Nanobody substitutions against a cyanobacterial helix-turn-helix domain protein

Target, a helix-turn-helix domain protein from Cyanobacteriota: MSKTFGKRIREARQYKGFSQRDLAALVKVDYTYLSKLENDRAEYPPKEEIIQSLAHHLDLDAYELRDLAGRIAPEDAKVVQELVKTYPKQMPVLFRQMRDNPELAQKFIREATQAESEEE

Starting nanobody, numbered sequentially along the chain: QVQLVESGGGLVQAGGSLRLSCAASGSTFSIDRMGWYRQAPGKQRELVAVISRRGKIAYADSVEGRSTISSDNAKNTVYLQLSSLKPEDTAVYYCNAEPADSSDPDGYTSYWGQGTQVTVSS

In silico complex, binder last:
Amino acid sequence: MSKTFGKRIREARQYKGFSQRDLAALVKVDYTYLSKLENDRAEYPPKEEIIQSLAHHLDLDAYELRDLAGRIAPEDAKVVQELVKTYPKQMPVLFRQMRDNPELAQKFIREATQAESEEE
Amino acid sequence: QVQLVESGGGLVQAGGSLRLSCAASGSTFSIDRMGWYRQAPGKQRELVAVISRRGKIAYADSVEGRSTISSDNAKNTVYLQLSSLKPEDTAVYYCNAEPADSSDPDGYTSYWGQGTQVTVSS
């Protein structure tokens, strides 16, 4: 199955031969927090700064780490915020419908990504 | 049981260079990475650089571009070359060694040297 965020960073750290303490110091986080990240026990996704620093020190793709963490890029977060401001009653309903109806979400995603691919 | 002995510290002018050495002895076969930490008066100990047995290297942001870590596996010795030294680099520099990967901080031994003083005058 697909790897988790914690497994991905743990394997990369192990490949490099760094200790958890080394990596925590490099990323400038508390050792306990890094341990939680590696064991998939962190309550929230790591901040973008932490993802970028992990990607840098582990030679990983920040997009991959962001995706595994379930974190949206800052520029996309701004787009979401703008959409919610524009459609304050409709966007929450849409989000819940997409979460709860996988077939509806897949249809939207397919149409949106097909349009974007044709533009490129 | 691993002993770490640092050397190469001293007084240096700002803009100058120093080369620190750390020789490891004893049961060194379990050591998977060696590194340098430093501690200025009144501050927490901070990582400077680390090198693993596989030759992978990382530097703290504060010294990146101004430092080079290397190893001589035949002598079980790690070197840290510091250049373009600044007064804020003044600290006691500690060699550190750790065995195989630990996901439990209580389960592994971390070895530390006694430290070598680096003083950078303006």
């Amino acid at each position: 199955m697909s790897k988790t965020f914690g497994k991905r960073i743990r394997e990369a750290r192990q490949y490099k031969g760094f200790s958890q303490r080394d990596l925590a110091a490099l990323v400038k986080v508390d050792y306990t927090y890094l341990s939680k990240l590696e064991n998939d026990r962190a309550e929230y996704p790591p901040k973008e700064e932490i993802i970028q620093s992990l990607a840098h020190h582990l030679d990983l793709d920040a997009y991959e780490l962001r995706d595994l963490a379930g974190r949206i890029a800052p520029e996309d977060a701004k787009v979401v915020q703008e959409l919610v401001k524009t459609y304050p009653k409709q966007m929450p309903v849409l989000f819940r419908q997409m979460r709860d109806n996988p077939e509806l979400a897949q249809k939207f995603i397919r149409e949106a990504t097909q349009a974007e691919s044709e533009e490129e | 049981q691993v002993q770490l002995v640092e050397s190469g510290g001293g007084l240096v002018q700002a803009g100058g260079s120093l080369r620190l050495s750390c020789a490891a002895s004893g049961s060194t076969f379990s050591i998977d990475r060696m590194g340098w930490y430093r501690q200025a008066p009144g501050k927490q100990r901070e990582l400077v650089a680390v090198i693993s047995r596989r030759g992978k290297i990382a530097y703290a942001d504060s010294v990146e571009g101004r430092s080079t870590i290397s190893s001589d596996n035949a002598k079980n010795t790690v070197y840290l070359q510091l250049s373009s030294l600044k007064p804020e680099d003044t600290a006691v520099y500690y060699c550190n060694a750790e065995p195989a990967d630990s996901s439990d901080p209580d389960g592994y031994t971390s070895y530390w040297g006694q430290g070598t003083q680096v003083t950078v005058s303006s």

All structures and outcomes here come from computed predictions, not from experimental measurement.

The first mutant carries Arg33Tyr in the binder's CDR1 and is expected to be a much weaker binder than the starting sequence. Arg33 lies against the target's Asp22 and forms a salt bridge with it. With tyrosine there, the nanobody cannot be placed on the target with any confidence. A neutral aromatic ring offers the aspartate no countercharge, so the lost ion pair is a likely cause, although the ring may also fit poorly. The starting sequence remains the parent sequence.

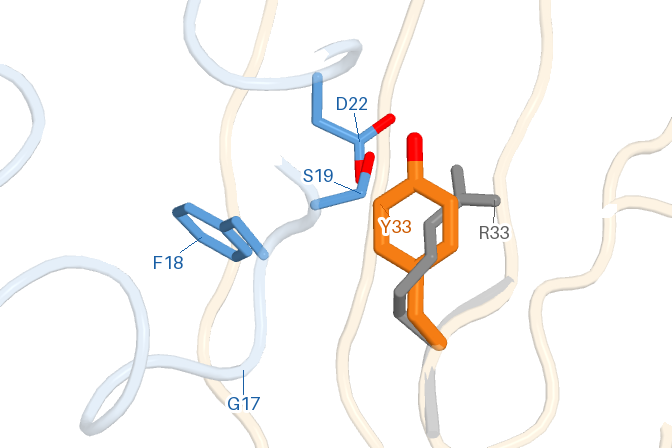
Arg33Tyr laid onto the parent's pose, with the old side chain in gray, the new one in orange and target residues Gly17, Phe18, Ser19 and Asp22 in blue. Dashes in these pictures mark polar contacts in a single prediction; a bond that most other predictions lack is treated as absent in the text.

Asp104Glu, in CDR3, is predicted to leave the stability of the complex about the same. Neither side chain keeps up a contact with the target, so extending the acid by one methylene group has little to act on. The substitution is not kept.

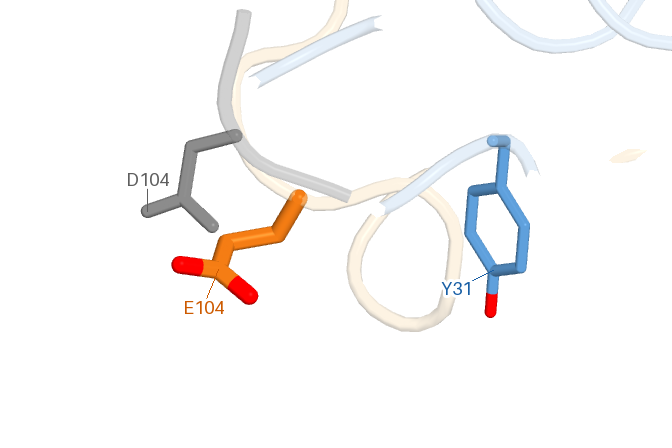
Asp104Glu, shown with the target's Tyr31.

Ser52Leu and Lys56Met, made together in CDR2, are predicted to destabilize the complex severely. In the parent sequence, Ser52 hydrogen bonds to the backbone of the target's Lys16 and sits against Gly17 and Phe18, while Lys56 rests on Tyr15, Lys16 and Phe18. The mutant has no reliable binding pose. Leucine lacks serine's hydroxyl and needs more room, which could be costly so close to the target's main chain, but its effect cannot be separated from that of the methionine. Both are dropped.

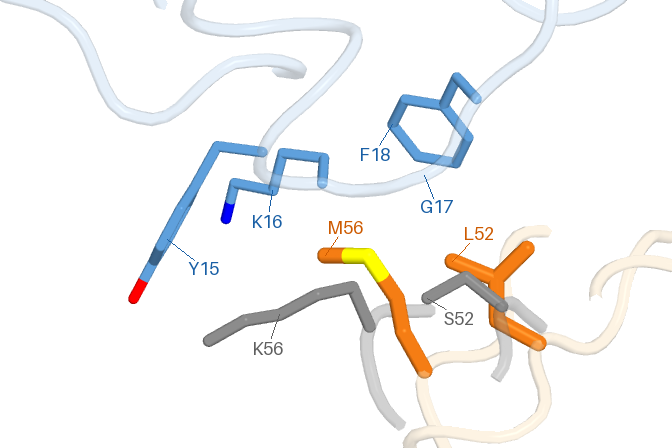
Ser52Leu and Lys56Met, shown with target residues Tyr15, Lys16, Gly17 and Phe18.

The mutant combining Arg33Ala in CDR1 with Ser52Tyr in CDR2 is expected to be a far weaker binder. Again the model finds no convincing arrangement of the two proteins. Alanine cannot make the salt bridge to the target's Asp22, and tyrosine puts a large ring where a small hydroxyl reached the Lys16 backbone. Either substitution might be enough to explain the loss, and neither is carried forward.

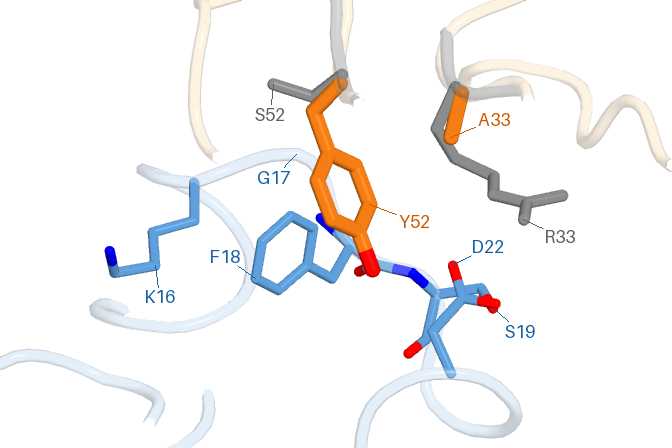
Ser52Tyr and Arg33Ala laid onto the parent's pose, with target residues Lys16, Gly17, Phe18, Ser19 and Asp22.

Lys56Phe, in CDR2, is predicted to stabilize the complex. The phenylalanine touches the same target residues as the lysine did: Tyr15, Lys16 and Phe18. The gain therefore seems to come from a better chemical match, since a ring suits the two aromatic neighbors and no longer brings a positive charge near Lys16. This result also shows that position 56 does not need lysine, which casts more suspicion on Ser52Leu in the earlier pair without clearing the methionine. This mutant becomes the parent sequence.

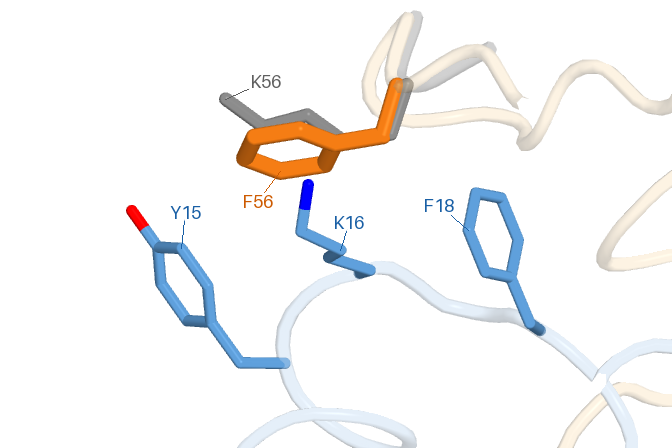
Lys56Phe, shown with target residues Tyr15, Lys16 and Phe18.

With Tyr59Gln in CDR2, predicted binding is essentially unchanged. Tyrosine and glutamine both only graze the target's Leu26 and His57, so the ring appears to contribute little. The binder's framework residue Leu47 picks up a contact with the target's Asp22, to no evident benefit. The parent sequence keeps Tyr59.

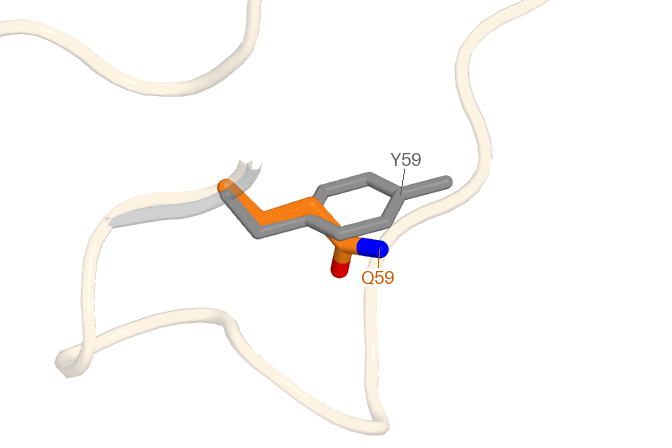
Tyr59Gln, with no target residue near enough to be drawn.

A mutant with two CDR2 substitutions, Arg54Lys and Ile57Thr, is expected to be a stronger binder. Arg54 hydrogen bonds to the backbone of the target's Tyr15 and also leans on that residue, whereas lysine keeps only the hydrogen bond. Position 57 just brushes the target's Phe18 as either isoleucine or threonine. Elsewhere, the binder's Leu47 comes into contact with Asp22, and its Asp61 with Lys28. The contacts at the substituted positions do not explain the improvement, and it cannot be assigned to either one. Both go into the new parent sequence.

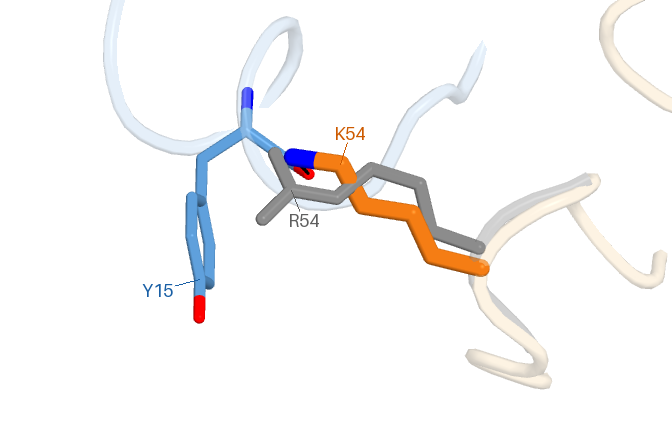
Arg54Lys, shown with the target's Tyr15.

Glu98Gly, in CDR3, is predicted to stabilize the complex further. Glu98 hydrogen bonds to the target's Ser19 in the starting model, but in the current parent sequence its notable feature is a negative charge close to the target's Asp22. Glycine makes no lasting contact, so the likely benefit is relief of repulsion between the two acids, though added loop flexibility could also play a part. The binder's Lys54 gains a hydrogen bond to the backbone of the target's Gln14. Meanwhile Leu47 loses its contact with Asp22, and Asp61 loses both its packing and a salt bridge with Lys28, which suggests that these contacts are dispensable. Gly98 joins the parent sequence.

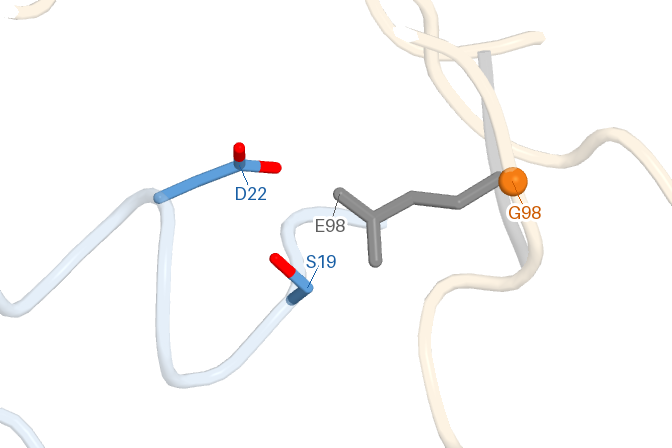
Glu98Gly, shown with target residues Ser19 and Asp22.

Asp32Ser, in CDR1, is predicted to neither stabilize nor destabilize the complex. Both residues are only in marginal contact with the target's Gly17. In contrast to position 98, this acid shows no close approach to a like charge on the target, so there is probably little repulsion to relieve. Asp32 stays.

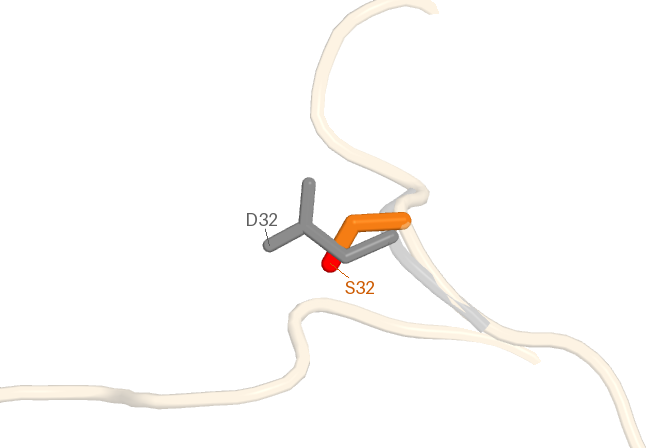
Asp32Ser, with no target residue within drawing range.

The CDR2 mutant Thr57Ser is expected to bind about as well as the parent sequence. Serine skims the target's Phe18 just as threonine does, so the missing methyl group seems unimportant. The binder's Lys54 loses its hydrogen bond to the Tyr15 backbone without a noticeable penalty. Thr57 is retained.

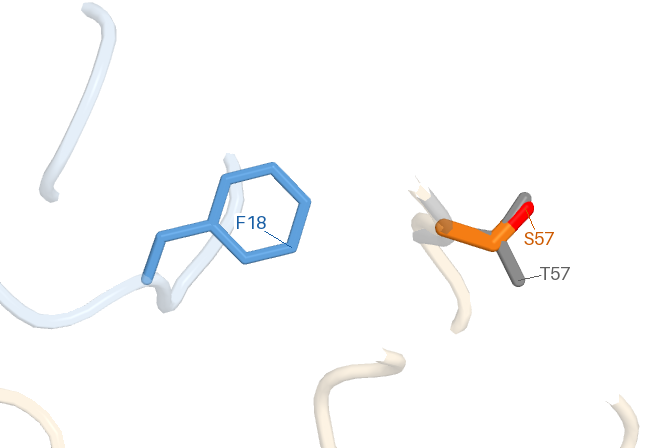
Thr57Ser, shown with the target's Phe18.

Asp101Glu, in CDR3, makes no real difference to the predicted stability of the complex. Asp101 forms a salt bridge with the target's Arg13 and a hydrogen bond with Gln14, both on the same helix. The longer glutamate preserves the salt bridge and rests against Gln14 instead of hydrogen bonding to it. The site accommodates either acid, and the parent sequence is left as it is.

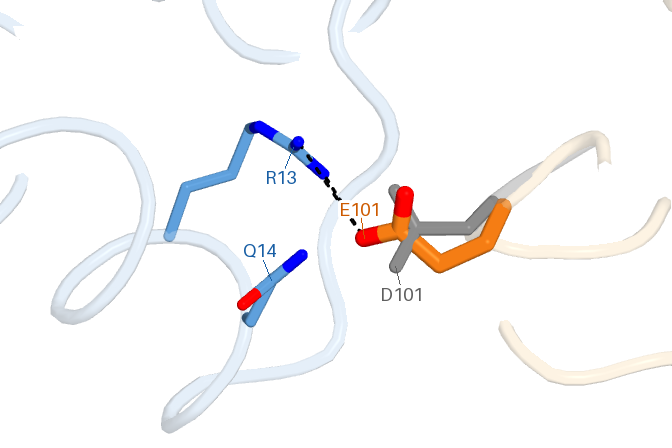
Asp101Glu, shown with target residues Arg13 and Gln14.

Lys54Arg restores the original CDR2 residue, and the mutant is expected to be an equally good binder, or close to it. Lysine hydrogen bonds to the backbone of the target's Gln14 and Tyr15. Arginine keeps the bond to Tyr15 and trades the other for packing against that tyrosine. Both long, basic side chains can donate hydrogen bonds to main-chain carbonyls, and they look interchangeable in this background. That gives no reason to credit lysine alone for the earlier gain with Ile57Thr. The parent sequence keeps Lys54.

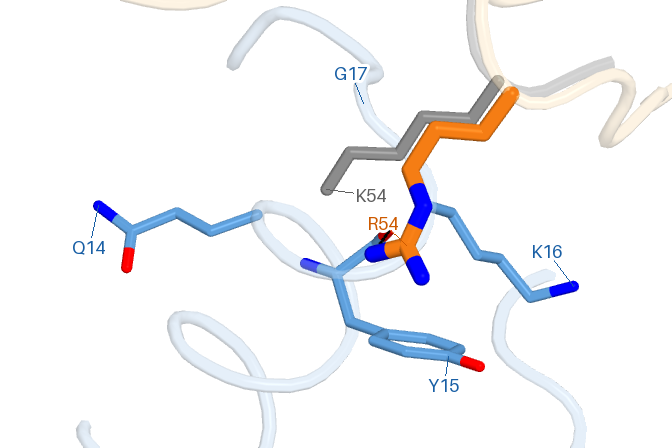
Lys54Arg, shown with target residues Gln14, Tyr15, Lys16 and Gly17.

For Asp32Asn in CDR1, the prediction is a complex of similar stability. The amide removes the charge while keeping nearly the same shape, and it stays at the edge of contact with the target's Gly17. As with serine, the charge here appears not to matter, and the substitution is not adopted.

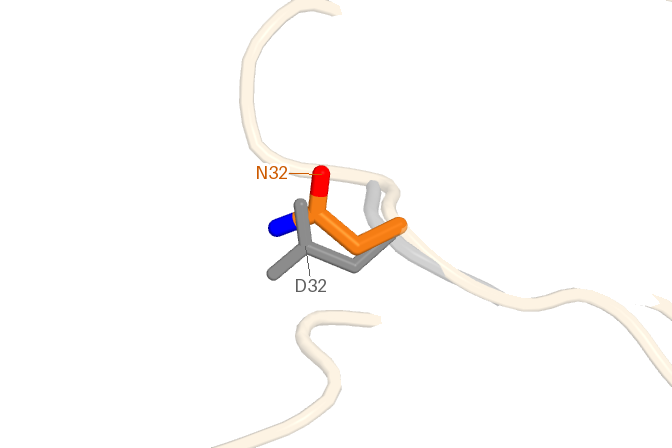
Asp32Asn, with no target residue close enough to show.

Tyr59Val, in CDR2, is expected to give neither a stronger nor a weaker binder. The small branched side chain has the same glancing contact with the target's Leu26 and His57 as tyrosine. Being near a hydrophobic target residue seems to count for little without close packing. Tyr59 remains.

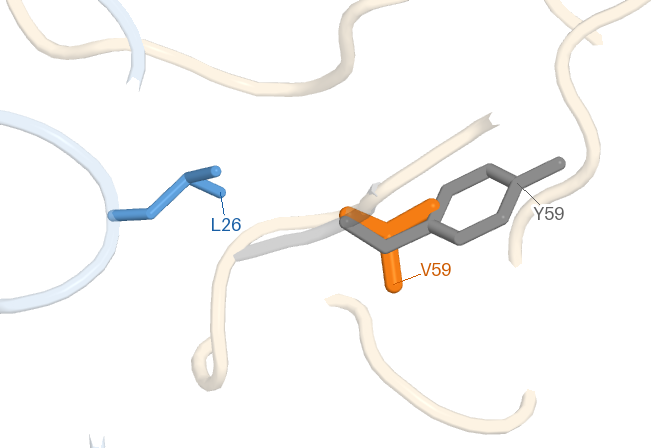
Tyr59Val, shown with the target's Leu26.

The CDR3 substitution Asp101Ser is predicted to leave the complex about as stable as before. Serine gives up both the salt bridge to the target's Arg13 and the hydrogen bond to Gln14, while the binder's Pro105 settles against the target's Tyr31. That contact may compensate, or the ion pair may be worth little to begin with, as is common for charges that water can solvate. Either way, a salt bridge in a model need not be essential. The parent sequence keeps Asp101.

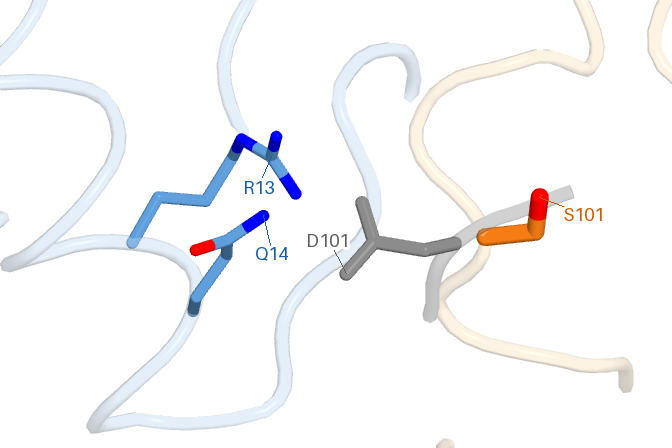
Asp101Ser, shown with target residues Arg13 and Gln14.

Tyr59Phe, in CDR2, has no appreciable effect on predicted binding. Without its hydroxyl, the ring still only just reaches the target's Leu26 and His57. Glutamine, valine and phenylalanine all behave like tyrosine here, as would be expected at the rim of an interface. This substitution is not kept.

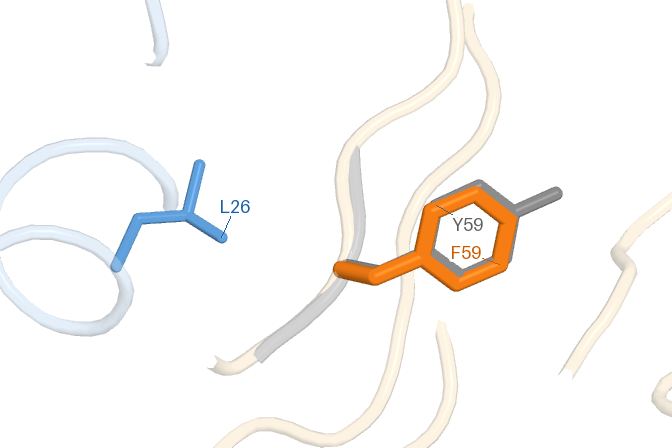
Tyr59Phe, shown with the target's Leu26.

The best design overall carries Arg54Lys, Lys56Phe, Ile57Thr and Glu98Gly. It is expected to be a much stronger binder than the starting nanobody, and its interface is modelled with confidence.

Final sequence: QVQLVESGGGLVQAGGSLRLSCAASGSTFSIDRMGWYRQAPGKQRELVAVISRKGFTAYADSVEGRSTISSDNAKNTVYLQLSSLKPEDTAVYYCNAGPADSSDPDGYTSYWGQGTQVTVSS

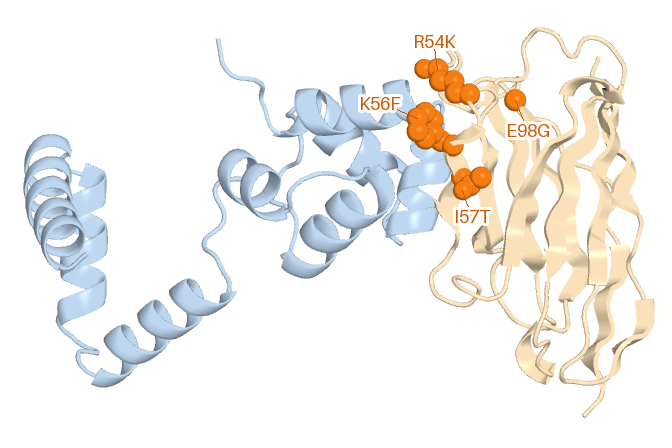
The whole final complex, with the target in pale blue, the binder in pale orange and the side chains that differ from the start as orange spheres.

The predictions favor a binder that covers the target's Gly17–Ser19 loop and the helices on either side, mainly with CDR2. An aromatic residue at binder position 56 suits the patch formed by Tyr15, Lys16 and Phe18. Val50 and Ala58 add nonpolar packing on Phe18, and Leu47 lies on Ala25 and Leu26, though these three binder positions were not varied. Position 52 appears to need a small hydrogen-bonding residue such as serine against the Lys16 backbone. Bulky replacements are best avoided, with the caveat that they were tested only alongside other substitutions. At position 54, either lysine or arginine can reach the target's backbone.

Around the target's Asp22, the predictions favor keeping the binder's Arg33 as a countercharge and avoiding an acid at position 98, where glycine does better than glutamate. The salt bridge from the binder's Asp101 to the target's Arg13 appears optional, and binder positions 32, 57, 59 and 104 tolerate the replacements tried but gain nothing from any single substitution.